# Substitutions in a minibinder against an Aquimarina BLUF domain-containing protein

The target is a BLUF domain-containing protein from Aquimarina.

Target sequence, possibly a single domain: MSKLSCAIYISKENISFTNESIIDLVDIARKANQIHQITGFIYYRQQYFLQYIEGHPDEVKQLLKQLEKDSRHTIINYFIDDQLEQRRFVEWRMGRLDNDKLIQIKFEDVILDYLYWIKKYTKANHSTNDFKNTWSMVDKLASFRNKGITIDS

Starting binder sequence: MDEAEEIEAEIEELERLVSSPDSDPEEILDMVFDALRKERKSPDPNAKARRLVNRLLQLLFKAFDKLEEQ

Computed backbone of the complex, before any changes:
């Protein structure tokens, strides 16, 4: 079985997003990501985006290239794992807009703040711990979000 | 007490609480979230700060595991 890829990044907006423009962005992205079988999440707080994407390696790579060229934001820090064995998420969605529990949103905050914080420390030298911590946090978020999900016939 | 000693004492208390069978994992998670916010305000993220953040992340994982057990 071919392996999957995933990526997570934090970015800062270059334009001022409103609640309405965030909703429009998310609607467009959700449709495109469904077509390209990209799952994950996006989180927006004030001037920062946190996004996790997963899927087939070529699709994840192409989406990352598009995100890097998107002038509406600048990527500050990121991690990529090309050895993902199975998806963490069943769909791509934004937690705050989709009525996730407060504790899930707080966890997205922690991940965002962590990636921002380590960029100040990690000039040329992302530690193995930073990589492991990041994916462990995403694992826990996915596990909590997936709890109680049943497969409908 | 300087900020590093205060945060370290807070972490030690949280480590004790997360091991207690009577503790409320949601309350512990809130305390860990708050401690992580305090630590990221450090103007000089050095090796000690990274060790403290790693300890807080382990507490976060343990508290989530306790919450999932309920």
């Amino acid at each position: 079985m071919s392996k999957l890829s995933c990526a997570i990044y934090i970015s800062k907006e270059n334009i001022s997003f409103t609640n309405e423009s965030i909703i429009d962005l998310v609607d467009i992205a959700r449709k495109a990501n469904q077509i390209h079988q990209i799952t994950g999440f996006i989180y927006y707080r004030q001037q920062y985006f946190l996004q996790y994407i997963e899927g087939h390696p070529d699709e994840v790579k192409q989406l990352l290239k598009q995100l890097e060229k998107d002038s509406r934001h600048t990527i500050i820090n990121y991690f990529i794992d090309d050895q993902l064995e199975q998806r963490r998420f069943v769909e791509w969605r934004m937690g705050r807009l989709d009525n996730d529990k407060l504790i899930q949103i707080k966890f997205e905050d922690v991940i965002l703040d962590y990636l921002y914080w380590i960029k100040k420390y990690t000039k040329a030298n992302h530690s193995t711990n930073d990589f492991k911590n990041t994916w462990s946090m995403v694992d826990k978020l996915a596990s909590f979000r997936n709890k109680g999900i049943t497969i409908d016939s | 007490m300087d900020e590093a000693e205060e945060i370290e004492a807070e972490i030690e208390e949280l480590e004790r609480l997360v091991s207690s069978p009577d503790s409320d994992p949601e309350e512990i998670l809130d305390m860990v979230f708050d401690a992580l916010r305090k630590e990221r305000k450090s103007p000089d993220p050095n090796a000690k700060a990274r060790r403290l953040v790693n300890r807080l992340l382990q507490l976060l994982f343990k508290a989530f595991d306790k919450l999932e057990e309920q």

All structures and outcomes here are computed predictions, and no binding has been measured.

## The loop and its flanking helices

What does P45R do in the loop between the binder's helices 2 and 3?

It is predicted to be tolerated. Arginine lies against target W117 and Y121, as proline does, and adds a backbone hydrogen bond to Y121, while binder R40 loses contact with W117. The starting design remains the incumbent, the best design so far.

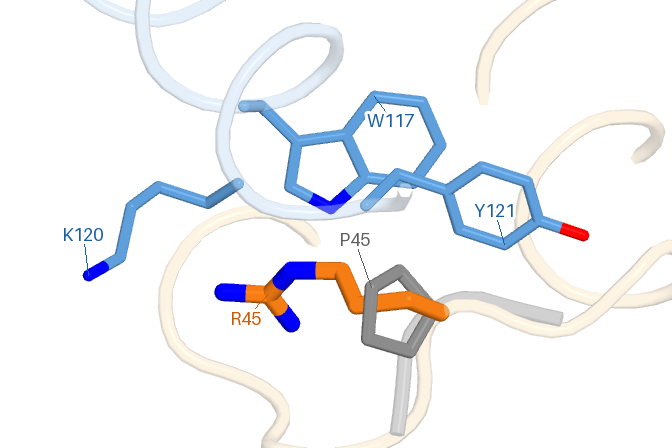
P45R beside target W117, K120 and Y121, with the old side chain gray, the new one orange and target residues blue. Throughout, dashed lines are the polar contacts of just the one model drawn; a bond that most other predictions lack is treated as absent in the text.

How does R40N fare in binder helix 2?

The predicted effect is positive, and this mutant becomes the incumbent. Arginine forms a salt bridge with target D113 but sits near the target's positively charged R45. Asparagine gives up the bridge, still touches D113 and W117, and adds target Y114. Binder S42 gains hydrogen bonds to W117 and binder R37 pairs with target D109, although binder L57 leaves Y114. Relief of charge repulsion may contribute to the gain.

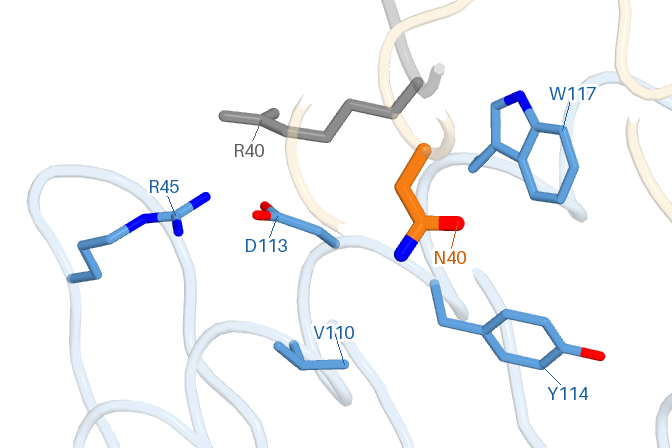
R40N among target R45, D113, Y114 and W117.

What follows from L60T in binder helix 3?

This substitution is predicted to be severely damaging and is dropped. Threonine still meets target F107, but the binder shifts. Its L29, D30 and F33 lose contacts with target I103 or K106, while new hydrogen bonds form near the loop. Leucine's larger, nonpolar side chain probably helps seat the helices.

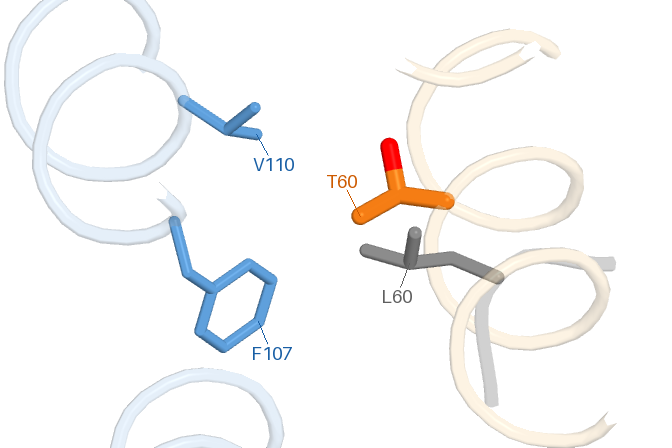
L60T next to target F107 and V110.

And R50N, earlier in the same helix?

Its predicted effect is negative, so R50 stays. Asparagine keeps contact with target Y121 and adds W117, but the salt bridge to target D130 disappears, as do binder S42's hydrogen bonds to W117. New contacts elsewhere, with target N129 and Y114, apparently cannot compensate.

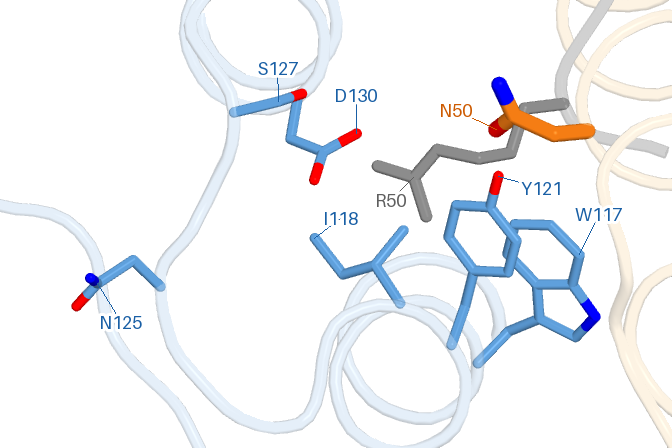
R50N with target W117, Y121 and D130.

What happens when N54Q lengthens an amide side chain in helix 3?

The predicted effect is neutral, and the incumbent stands. Either amide forms a hydrogen bond with target N133, suggesting some latitude in length.

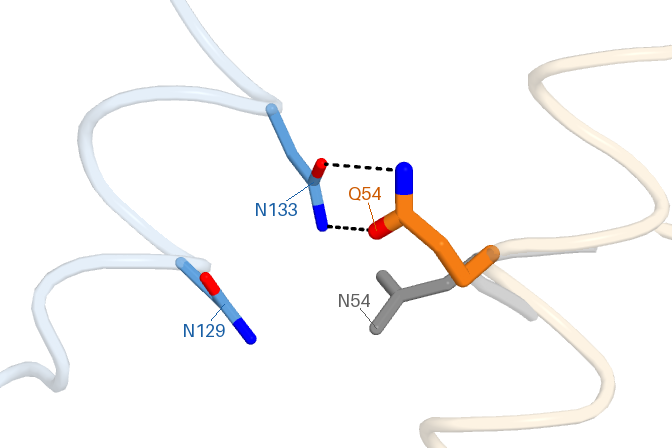
N54Q near target N129 and N133.

## The binding faces of helices 2 and 3

How does the binder respond to N40F?

The substitution is predicted to be advantageous and is carried forward. Phenylalanine touches the same target residues as asparagine: D113, Y114 and W117. Binder S42 loses a hydrogen bond to W117, but a broad nonpolar ring plausibly suits the aromatic neighbors better, while still keeping positive charge away from target R45.

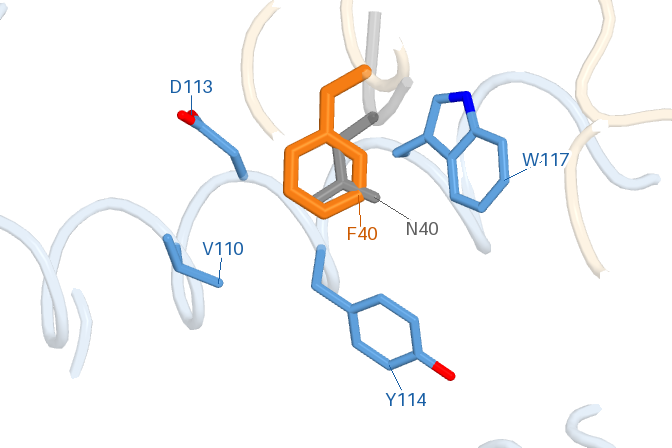
N40F amid target V110, D113, Y114 and W117.

What about R37V, one helical turn away?

It is predicted to be tolerated, but is not adopted. In the incumbent, this arginine only grazes target K106 and D109, so there seems little to lose. Valine makes no lasting contact, while binder F64 picks up target I103.

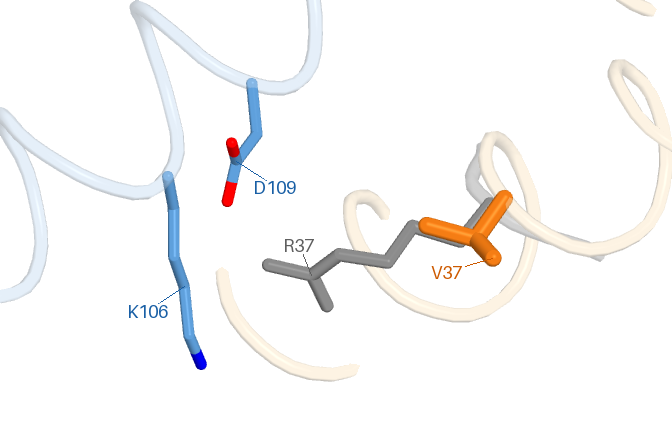
R37V near target K106 and D109.

What comes of exchanging rings in helix 3 with F61H?

The predicted effect is neutral, leaving F61 in place. The smaller, more polar histidine retains target S136 and K140 but loses M137, so that particular contact appears dispensable.

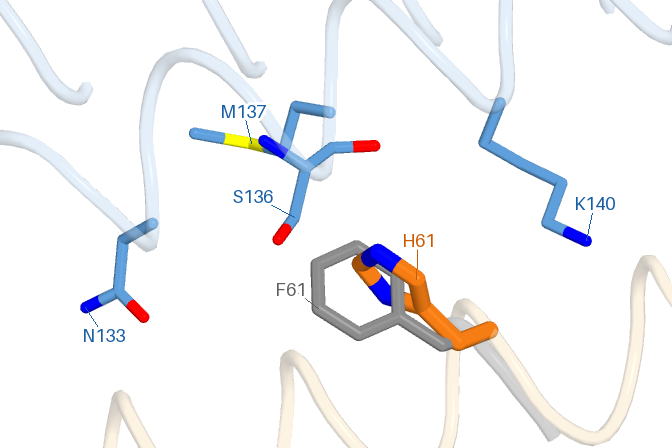
F61H alongside target S136, M137 and K140.

Does F33L, in helix 2, change the prediction?

Hardly: leucine is predicted to be tolerated, and the incumbent is kept. Both side chains rest against target I103, K106, F107 and V110, suggesting that nonpolar bulk serves without a ring. The mutant also links binder D34 to K106 by a salt bridge and brings binder R37 against V110, without overall benefit.

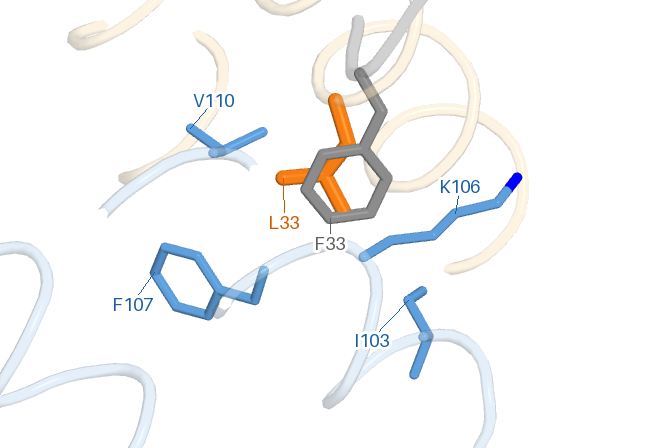
F33L facing target I103, K106, F107 and V110.

What does L67K do near the end of helix 3?

Its predicted effect is neutral, so L67 remains. Leucine only brushes target I103, F144 and K147. Lysine settles against F144, presumably through its hydrocarbon stem, while binder L57 loses target M137.

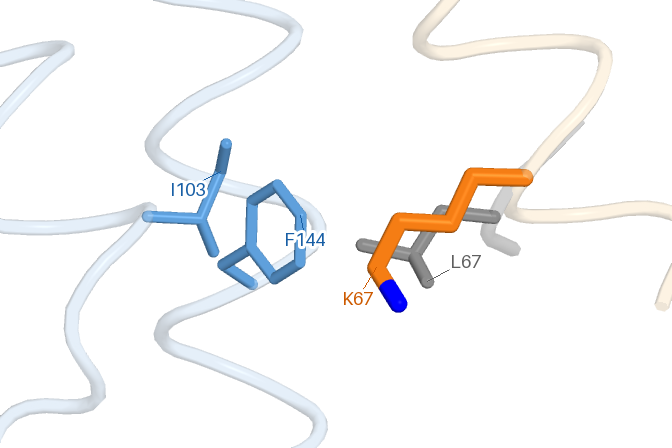
L67K beside target I103 and F144.

## The loop and the rim of the interface

How does P43I fare in the binder's loop?

Isoleucine is predicted to be tolerated, without displacing the incumbent. Neither it nor proline holds a consistent contact with the target.

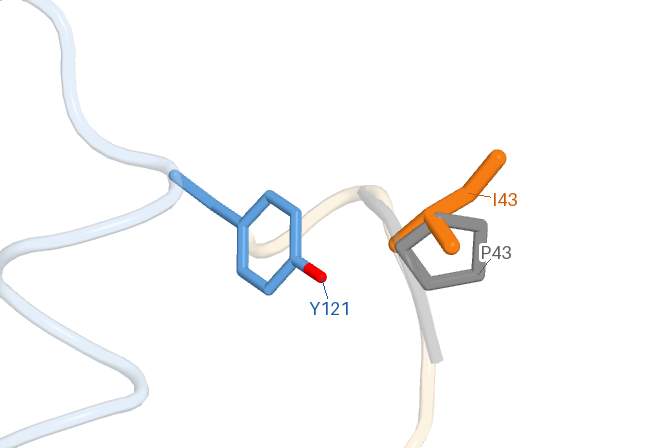
P43I near target Y121.

What is the effect of E26D, early in helix 2?

The prediction is neutral, and E26 is retained. Glutamate reaches target I103, whereas the shorter aspartate has no regular partner. This contact between an acidic residue and a nonpolar one probably contributes little.

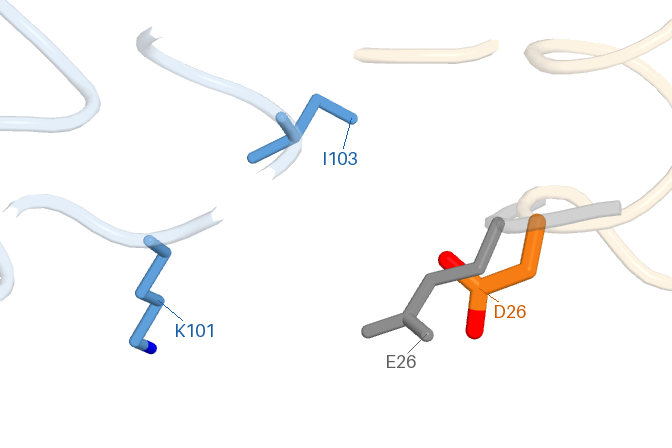
E26D with target K101 and I103.

What does P43G do in the loop?

The predicted effect is positive, making this mutant the incumbent. Unlike proline, glycine forms a backbone hydrogen bond with target W117, and binder F64 also gains contact with target I103. Since isoleucine brings no gain, removing proline seems insufficient. Glycine's wider range of backbone angles may let the loop turn toward W117.

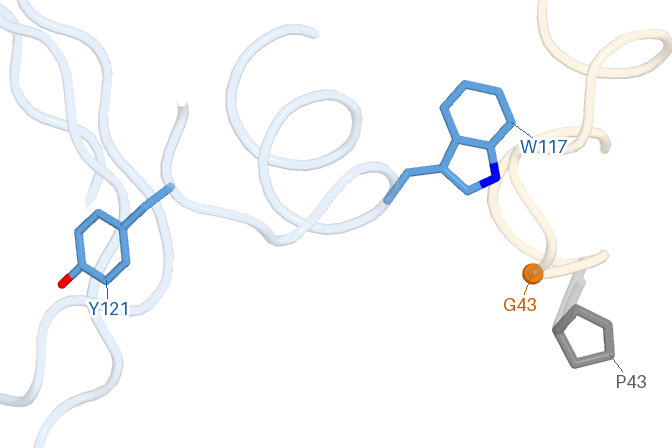
P43G beside target W117 and Y121.

## Central and outer positions on the helices

How does L57F fare midway along helix 3?

It is predicted to be damaging, and L57 stays. Phenylalanine keeps leucine's contacts with target N133 and M137 and adds Y114. Farther along, however, binder F64 loses target I103, binder L67 loses target F144, and binder E68 loses its hydrogen bond to the F144 backbone. The bulkier ring may lever the helix end away.

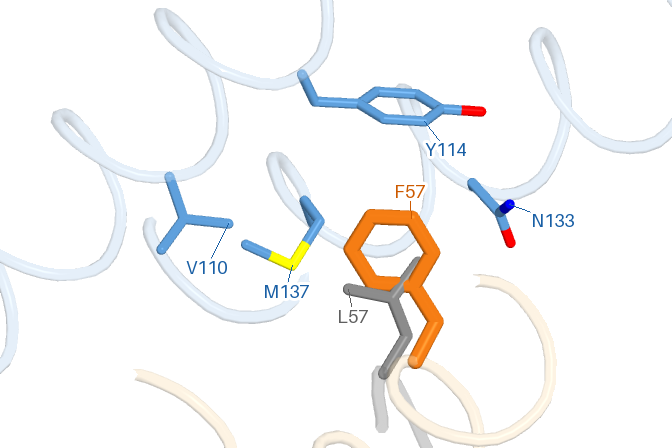
L57F among target V110, Y114, N133 and M137.

What follows from D30I in helix 2?

The predicted effect is negative, so the substitution is discarded. Aspartate forms a salt bridge with target K106, which uncharged isoleucine merely skims. Binder helix 3 also loses contacts with target K140 and F144, suggesting that the charge pair helps position the whole binder.

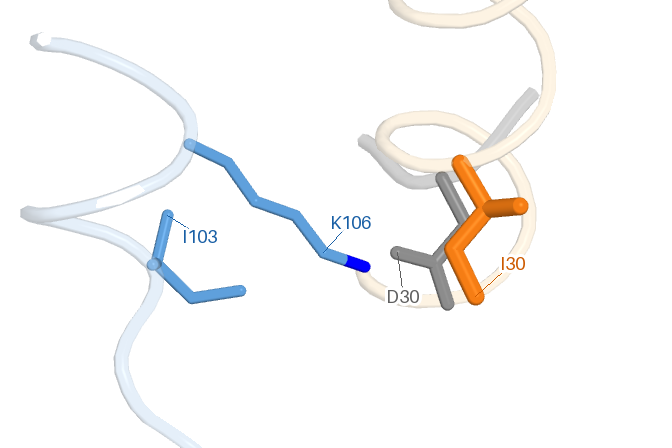
D30I next to target I103 and K106.

What does K41R do at the end of helix 2?

It is predicted to be tolerated, and the incumbent is unchanged. The positive charge is conserved, and neither side chain engages the target persistently.

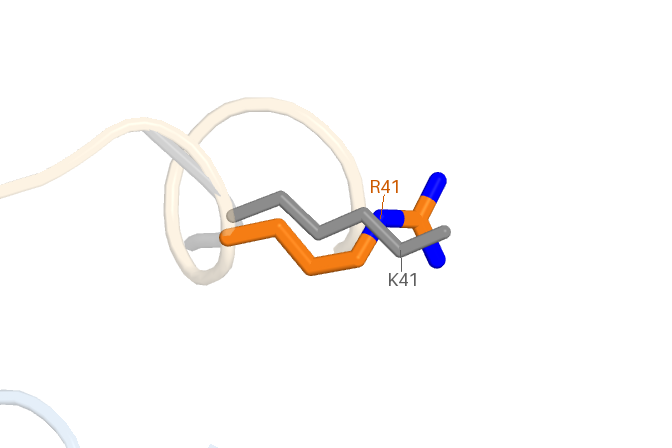
K41R, with no target residue near enough to draw.

## What this target wants from a binder

The best design carries R40F + P43G relative to the start. The combined predicted effect is strongly positive, and the interface is modelled with confidence.

Best sequence: MDEAEEIEAEIEELERLVSSPDSDPEEILDMVFDALRKEFKSGDPNAKARRLVNRLLQLLFKAFDKLEEQ

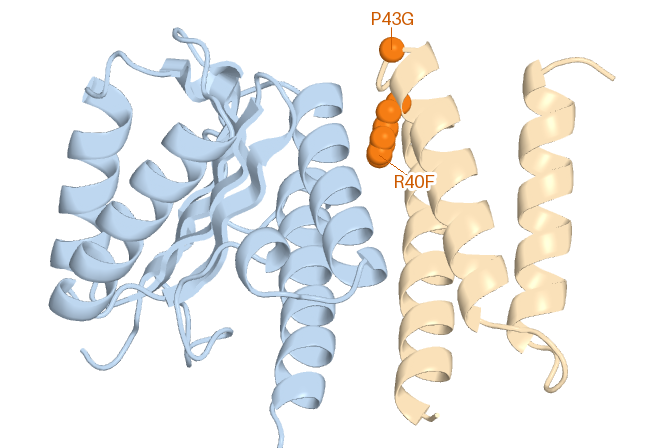
The final complex, with the target pale blue, the binder pale orange and side chains that differ from the start as orange spheres.

The predictions favor a nonpolar binder face, with L29, F33, L60, F64 and L67 covering the target's I103, F107, V110 and F144. Leucine also serves at binder position 33, as does lysine at 67. Around target Y114 and W117, they favor an uncharged residue at binder position 40, phenylalanine above asparagine, and glycine at 43. Binder P45, A49 and V53 complete the enclosure of W117.

Polar partners flank this face: binder D30, R50, D65 and E68 pair with target K106, D130, K140 and K147, respectively, though only the first two pairs are probed by substitution. Either amide at binder position 54 suits target N133, and either phenylalanine or histidine at 61 suits target S136 and K140.

On the binder, the predictions argue against threonine at 60 above all, and also against phenylalanine in place of leucine at 57, removing the charges at 30 or 50, and keeping arginine at 40 near the target's R45.